A minibinder against an actinomycete STAS domain

The starting design was a helical minibinder of 92 residues, which sat with its third and fourth helices and the loop between them against a STAS domain-containing protein from Actinomycetes. All structures here were modelled, and every effect on binding was a computational judgement drawn from a prediction of the interface, with nothing measured.

Target sequence: MNTELTLDQTRSDDGALALAATGEIDLSNVGIFTAGLEAALRQTGDVLTVDLTEVNYLDSAAINALFLHADQIRIVANRLLNAILTLSGLADLVPVDIVGGSPT

Starting design: SEEEEEEEEAIRIIKKFSKEELERILDEVFPDDNSPGVRLLRSFVRLIAENEEEDEESEEELKNAIRFLRHLSKDARRAFKEFIKYVRKAAQ

A model of the two together, with the target as the first chain:
Amino acid sequence: MNTELTLDQTRSDDGALALAATGEIDLSNVGIFTAGLEAALRQTGDVLTVDLTEVNYLDSAAINALFLHADQIRIVANRLLNAILTLSGLADLVPVDIVGGSPT
Amino acid sequence: SEEEEEEEEAIRIIKKFSKEELERILDEVFPDDNSPGVRLLRSFVRLIAENEEEDEESEEELKNAIRFLRHLSKDARRAFKEFIKYVRKAAQ
């Protein structure tokens, strides 16, 4: 059985396209994620928002898929992904907004 | 699961030490070692040492980071394993 992953395209109030993922992204399902990401990028004239707020884990395959499109995306994620996004170096290349974090 | 229990144990043991103590341990276990796995481990230790939160979400964040590090590469897994072995002895 493959790791559970659900993808959906949404639009924000300003019309910007987002790809929303739910579950975990790893080697078993990264092909599905990559296909969804590339489909959404074809519909995006500027920068795609990748909404990972319902994703609890990313492995190295998932991180590499995001790196391939680093100049075309921004990321919104929950706090559970913060350390992975930092350690992988992805947060140094891609704008990342962590939602649900503590205010200062 | 056994992997989750190991991750929880690792977090517990690491948190017994201050940032300065953990950095000293890293220097003792990996003297002049700049391999990608050791560099990643140093970044991980800094992230833990600077994280003073104790809620469930903070613990899960750290468990996810350990899971990520252990499965990233043989070099990263080796570095983490050697570090935890030493830290466990130091905590006795």

On the binder's third helix, L40, F44 and L47 gathered around the target's L87. The binder's acidic E53, D55, E57 and E61 paired with the target's R79. Further along the fourth helix, N64, R67 and F68 met the target's loop around Y57. Each mutant was compared with the parent sequence, meaning the best design up to that point, and substitutions always refer to the binder.

1. The first mutant was E61Q. The glutamate had formed a salt bridge with the target's R79, hydrogen-bonded to N82 and the backbone of A83, and packed against L80 and A83. Predicted affinity was much lower. Glutamine kept the packing and the backbone bond but lost the links to R79 and N82. Since the two side chains are nearly the same size, the negative charge was probably what mattered, even with other acids nearby.

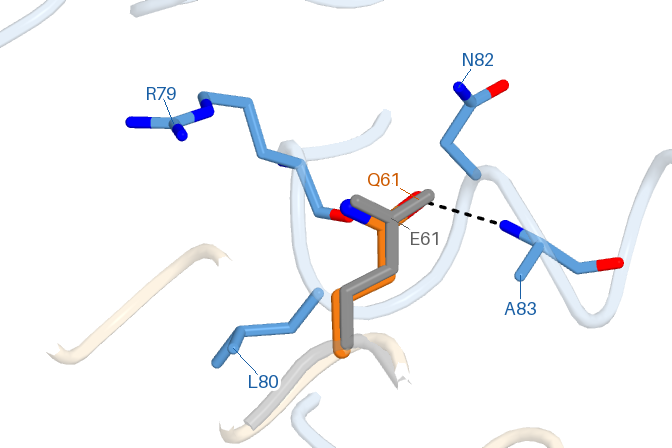
E61Q beside the target's R79, L80, N82 and A83, with the old side chain in gray, the new one in orange and target residues in blue. These views use one predicted model apiece and draw its polar contacts as dashes; the text counts only contacts that most of the models share.

2. L47I changed a leucine that lay against the target's A83, T86 and L87. The substitution was predicted to be harmless, though no improvement, and the parent stayed. Isoleucine held T86 and L87 but let go of A83, while the binder's L69 came into contact with L87. The patch apparently had room for either aliphatic shape.

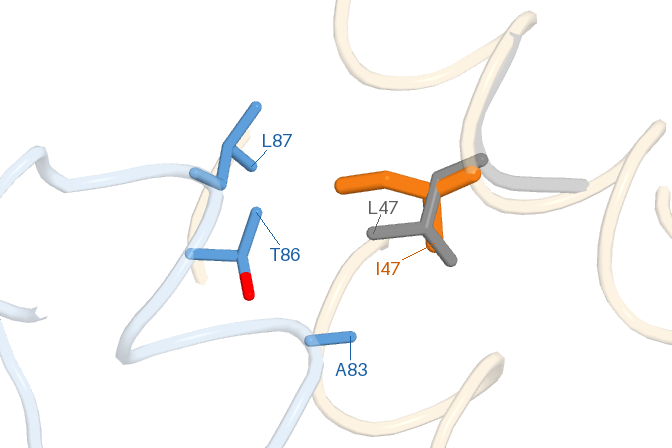
L47I with the target's A83, T86 and L87.

3. In E53Q/E57F, both original glutamates had made salt bridges to the target's R79, and E57 had also packed along it. The result was a large predicted loss. The model could no longer place the binder reliably, so there were no new contacts to read. Stripping negative charge from around the arginine was a plausible cause, although the two substitutions could not be separated.

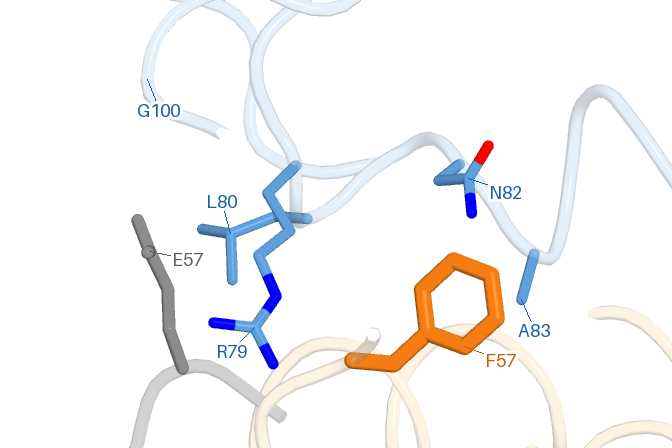
E57F, laid onto the earlier design's pose, near the target's R79, L80, N82 and A83.

4. E53D/E61A altered the loop glutamate paired with the target's R79, along with the helical glutamate that reached R79, L80, N82 and A83. This was expected to hurt badly. D53 still bridged to R79, but A61 touched only L80, and hydrogen bonds from the binder's N64 to L80 and from F68 to Y57 disappeared. Given the result of E61Q, position 61 was the likelier source of the loss.

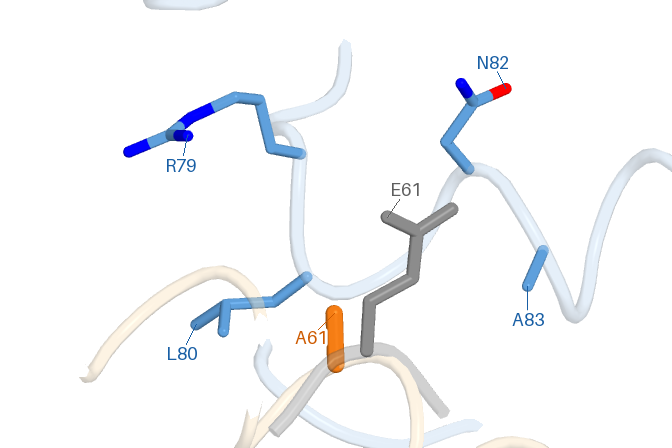
E61A with the target's R79, L80, N82 and A83.

5. Next came F44V/E53W/D55E/E60W. F44 had rested on the target's L87, E53 and D55 had paired with R79, and E60 had lain against L80. Predicted affinity fell sharply, and no dependable binding pose emerged. A smaller hydrophobe, a missing charge or the bulky tryptophans could each have contributed.

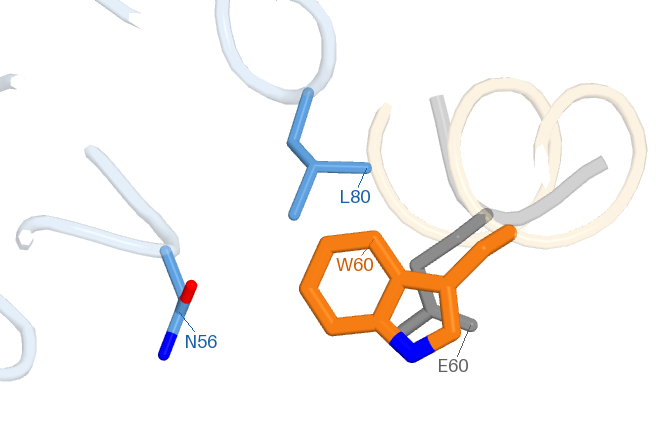
E60W near the target's N56 and L80.

6. L40F/R67V replaced a leucine touching the target's L87 and an arginine that packed on Y57 and formed a salt bridge with E24. The pair was predicted to be harmful. F40 still met L87 and V67 still met Y57, but valine could not pair with E24. That lost salt bridge was the simplest explanation, though the larger ring at position 40 may have shared the cost.

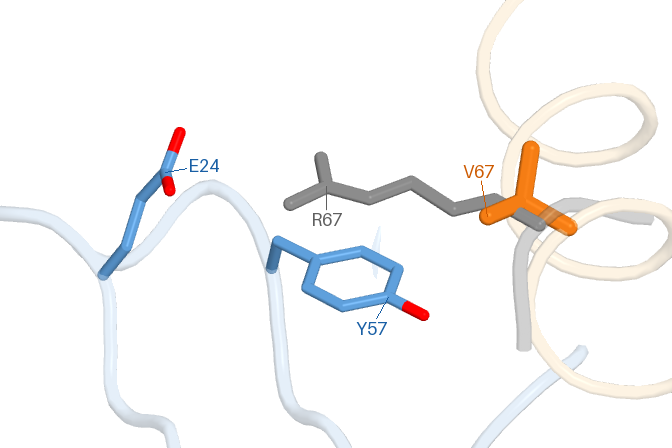
R67V with the target's E24 and Y57.

7. E57L/F68L put leucine at two sites on the fourth helix. E57 had been paired with the target's R79, while F68 had packed against D59, I63 and I84 and bonded through its backbone to Y57. Predicted affinity was far lower, and the binder's placement became uncertain. Leucine lacks both the charge of glutamate and the broad face of phenylalanine, and either shortfall might have been responsible.

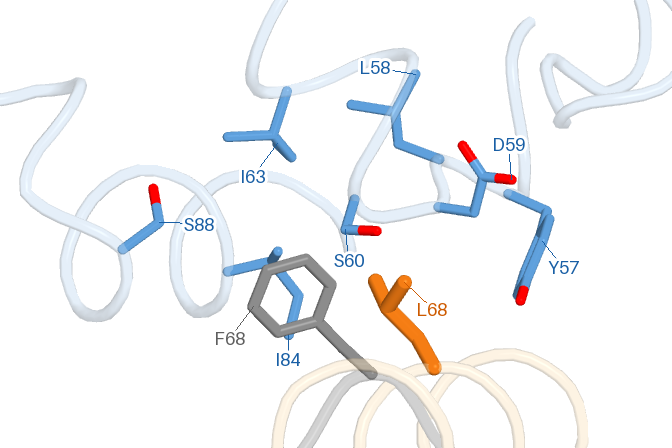
F68L among the target's Y57, D59, I63 and I84.

8. S43T/F44A/N64A/R67Y spanned both contact helices. S43 had grazed the target's L87 and F44 had packed on it. N64 had hydrogen-bonded to the backbones of N56 and L80, R67 had paired with E24, and both had leaned on Y57. The combination brought a heavy predicted loss and left no trustworthy pose. Alanine cannot make asparagine's side-chain hydrogen bonds, nor does tyrosine supply arginine's charge, so several anchors probably went at once.

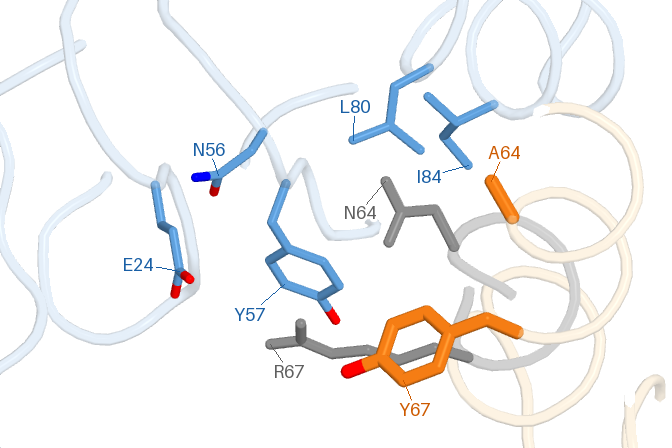
N64A and R67Y near the target's E24, N56, Y57 and L80.

9. In L47D/E60Q/E61D/F68W, the old residues had covered much of the site: L47 on the target's A83, T86 and L87, E60 on L80, E61 around R79 and N82, and F68 on D59, I63 and I84. These changes were expected to hurt severely, and the model settled on no convincing complex. A charge against a hydrophobic patch, a shorter acid at 61 and a larger ring at 68 were all possible causes.

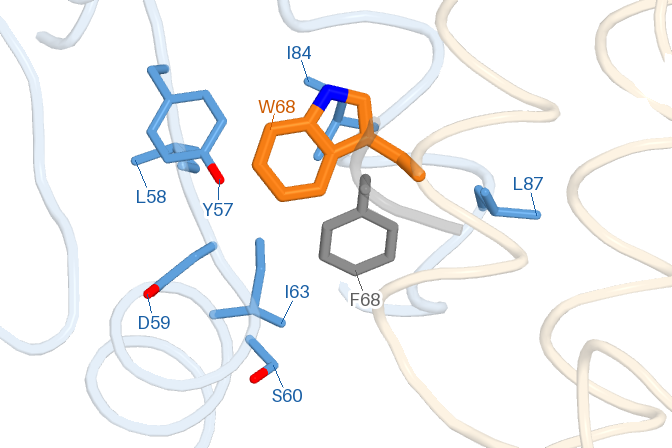
F68W among the target's Y57, D59, I63 and I84.

10. F68N/L72N changed the phenylalanine lying on the target's D59, I63 and I84, and a leucine that only brushed the target's S60. The predicted loss was large. With no reliable pose to inspect, the reason could only be inferred, but a small polar amide would be a poor cover for the target's isoleucines.

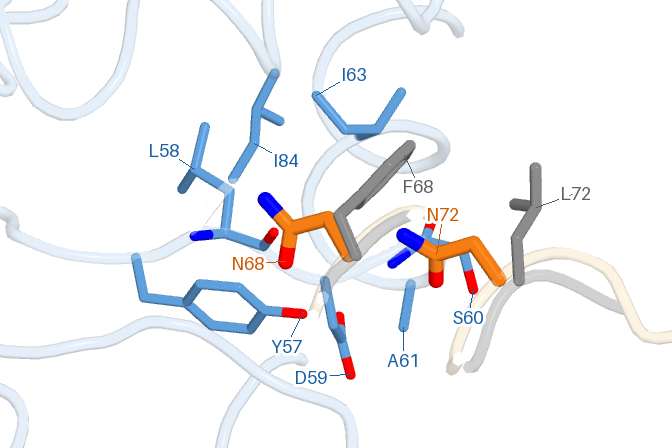
F68N and L72N, laid onto the earlier design's pose, near the target's D59, S60, I63 and I84.

11. L72F changed that same leucine, at the fringe of the target's S60, on its own. Predicted affinity was higher, and this mutant became the parent sequence. The contacts did not explain the gain: F72 touched the target's S60 just as lightly, and the binder's L47 and E60 slipped away from L87 and L80, respectively.

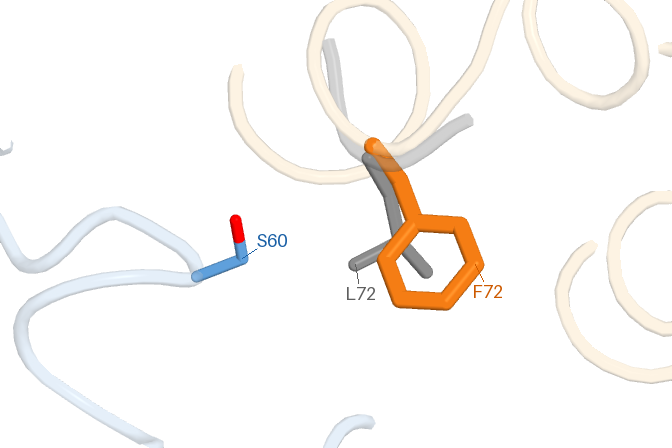
L72F beside the target's S60.

12. S43K/H71N replaced a serine that skimmed the target's L87 and a histidine with no lasting target contact. The pair was predicted to be helpful, and both were carried forward. K43 packed on L87 and hydrogen-bonded to the backbones of T86 and L87, the binder's L47 regained L87, and N71 lightly touched Y57. Lysine's long chain can lie over a leucine while its amine reaches the carbonyls near a helix end. That made it the likelier contributor, although it was never tested alone.

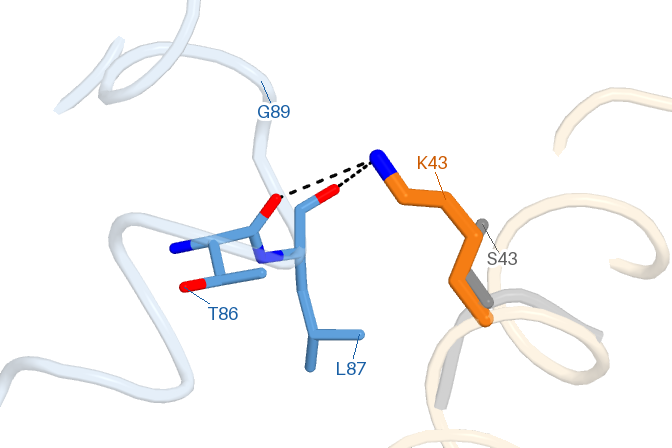
S43K with the target's T86, L87 and G89.

13. L47F/F68L exchanged residue types between two sites. L47 had been packing on the target's A83, T86 and L87, and F68 on D59, S60, I63 and I84. Predicted affinity dropped steeply. F47 touched only A83, and L68 kept just D59 and I84. Hydrogen bonds from the binder's K43 to T86 and from N64 to L80 were also lost. Both new residues remained hydrophobic, which suggested that shape mattered at one or both sites.

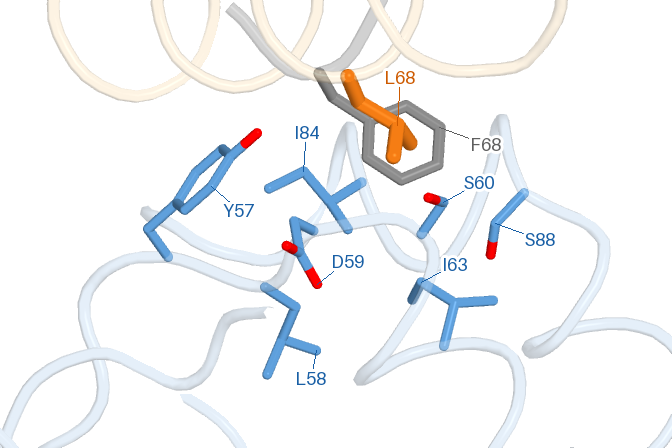
F68L among the target's D59, S60, I63 and I84.

14. L47M/E60Q changed the leucine on the target's A83, T86 and L87, plus a glutamate that by now only grazed L80. Predicted affinity was essentially unchanged, and the parent was kept. M47 preserved the leucine's contacts, and Q60 packed on L80. Flexible methionine seemed to fit the patch, and the charge at binder position 60 appeared dispensable, unlike that of its neighbour.

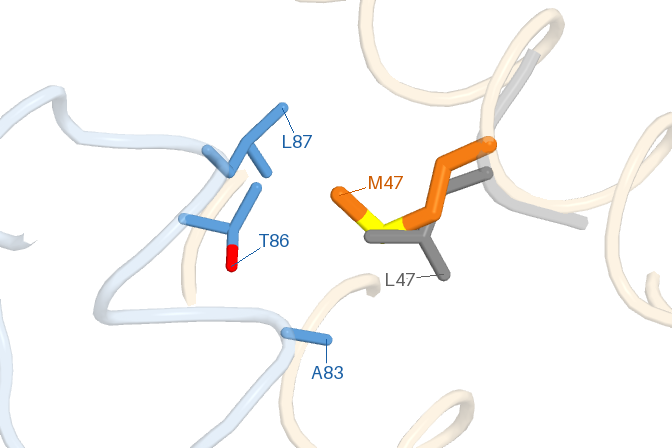
L47M with the target's A83, T86 and L87.

15. In L40V/S58H, the leucine had packed on the target's L87 and the serine had sat at the edge of R79. This mutant was expected to hurt. V40 scarcely reached L87, the binder's L47 lost its hold there too, and H58 remained peripheral. Thinner packing around L87 was the probable reason, though the histidine could not be excluded.

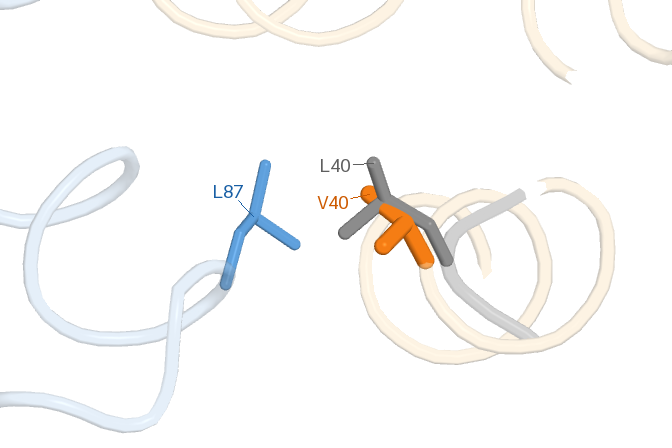
L40V beside the target's L87.

16. L47I/E60S again altered the leucine on the target's A83, T86 and L87 and the glutamate skirting L80. It gave a predicted gain and became the parent sequence. I47 packed on T86 and L87, the new serine stayed at the margin of L80, and the binder's F68 extended its contacts to L87 and S88. Because L47I alone had been neutral in the starting design, the benefit may have come from the serine, the pairing or the changed background.

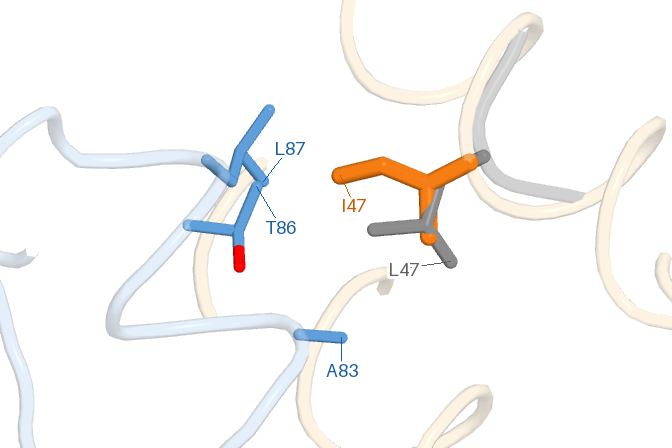
L47I with the target's A83, T86 and L87.

17. E8I/P36E/F44L/K63A involved three residues with no persistent target contact, and F44, which by then only brushed the target's L87. Predicted affinity rose, and all four substitutions were kept. L44 packed on L87 and the binder's A65 met A83, while F68 gave up L87. Leucine may have fitted better at 44, but the other substitutions, still making no steady contact, could have acted through the binder's own fold.

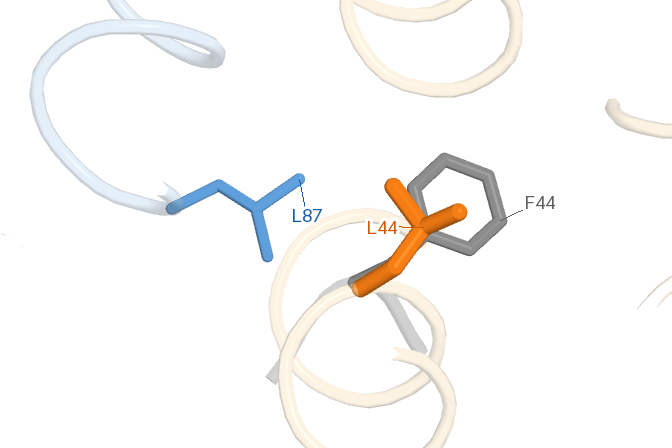
F44L beside the target's L87.

That mutant was the best design overall, carrying E8I/P36E/S43K/F44L/L47I/E60S/K63A/H71N/L72F. Its interface was modelled with confidence, and its predicted affinity was much higher than that of the starting design.

Final design: SEEEEEEIEAIRIIKKFSKEELERILDEVFPDDNSEGVRLLRKLVRIIAENEEEDEESESELANAIRFLRNFSKDARRAFKEFIKYVRKAAQ

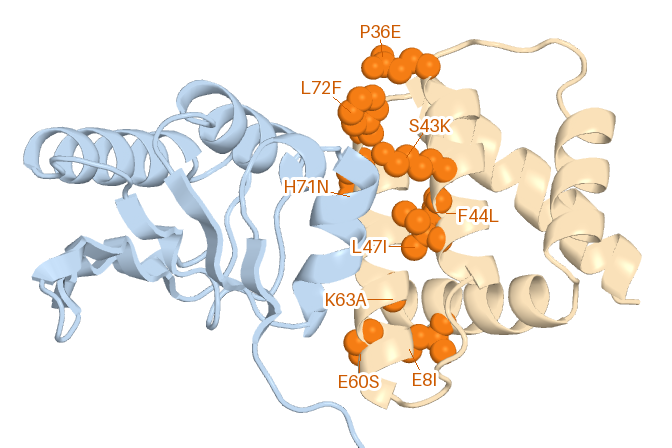
The final complex, with the target in pale blue, the binder in pale orange and side chains that differ from the start as orange spheres.

Taken together, the predictions favored an acidic cluster at binder positions 53, 55, 57 and 61 around the target's R79, with the clearest evidence for glutamate at 61. Around the target's L87 they favored aliphatic side chains: leucine at 40 and 44, and isoleucine, leucine or methionine at 47, with lysine at 43 reaching the target's backbone. The best designs also kept N64 for backbone hydrogen bonds, R67 for the target's E24, and F68 over the target's I63 and I84, although none of these was tested singly. Phenylalanine was preferred at binder position 72, while position 60 accepted glutamine or serine.

Above all, the predictions argued against neutralizing the binder's E61. From combined mutants only, they also cautioned against replacing F68 or R67, removing other acids near the target's R79, putting valine or phenylalanine at 40, and placing a charge or an aromatic ring at 47.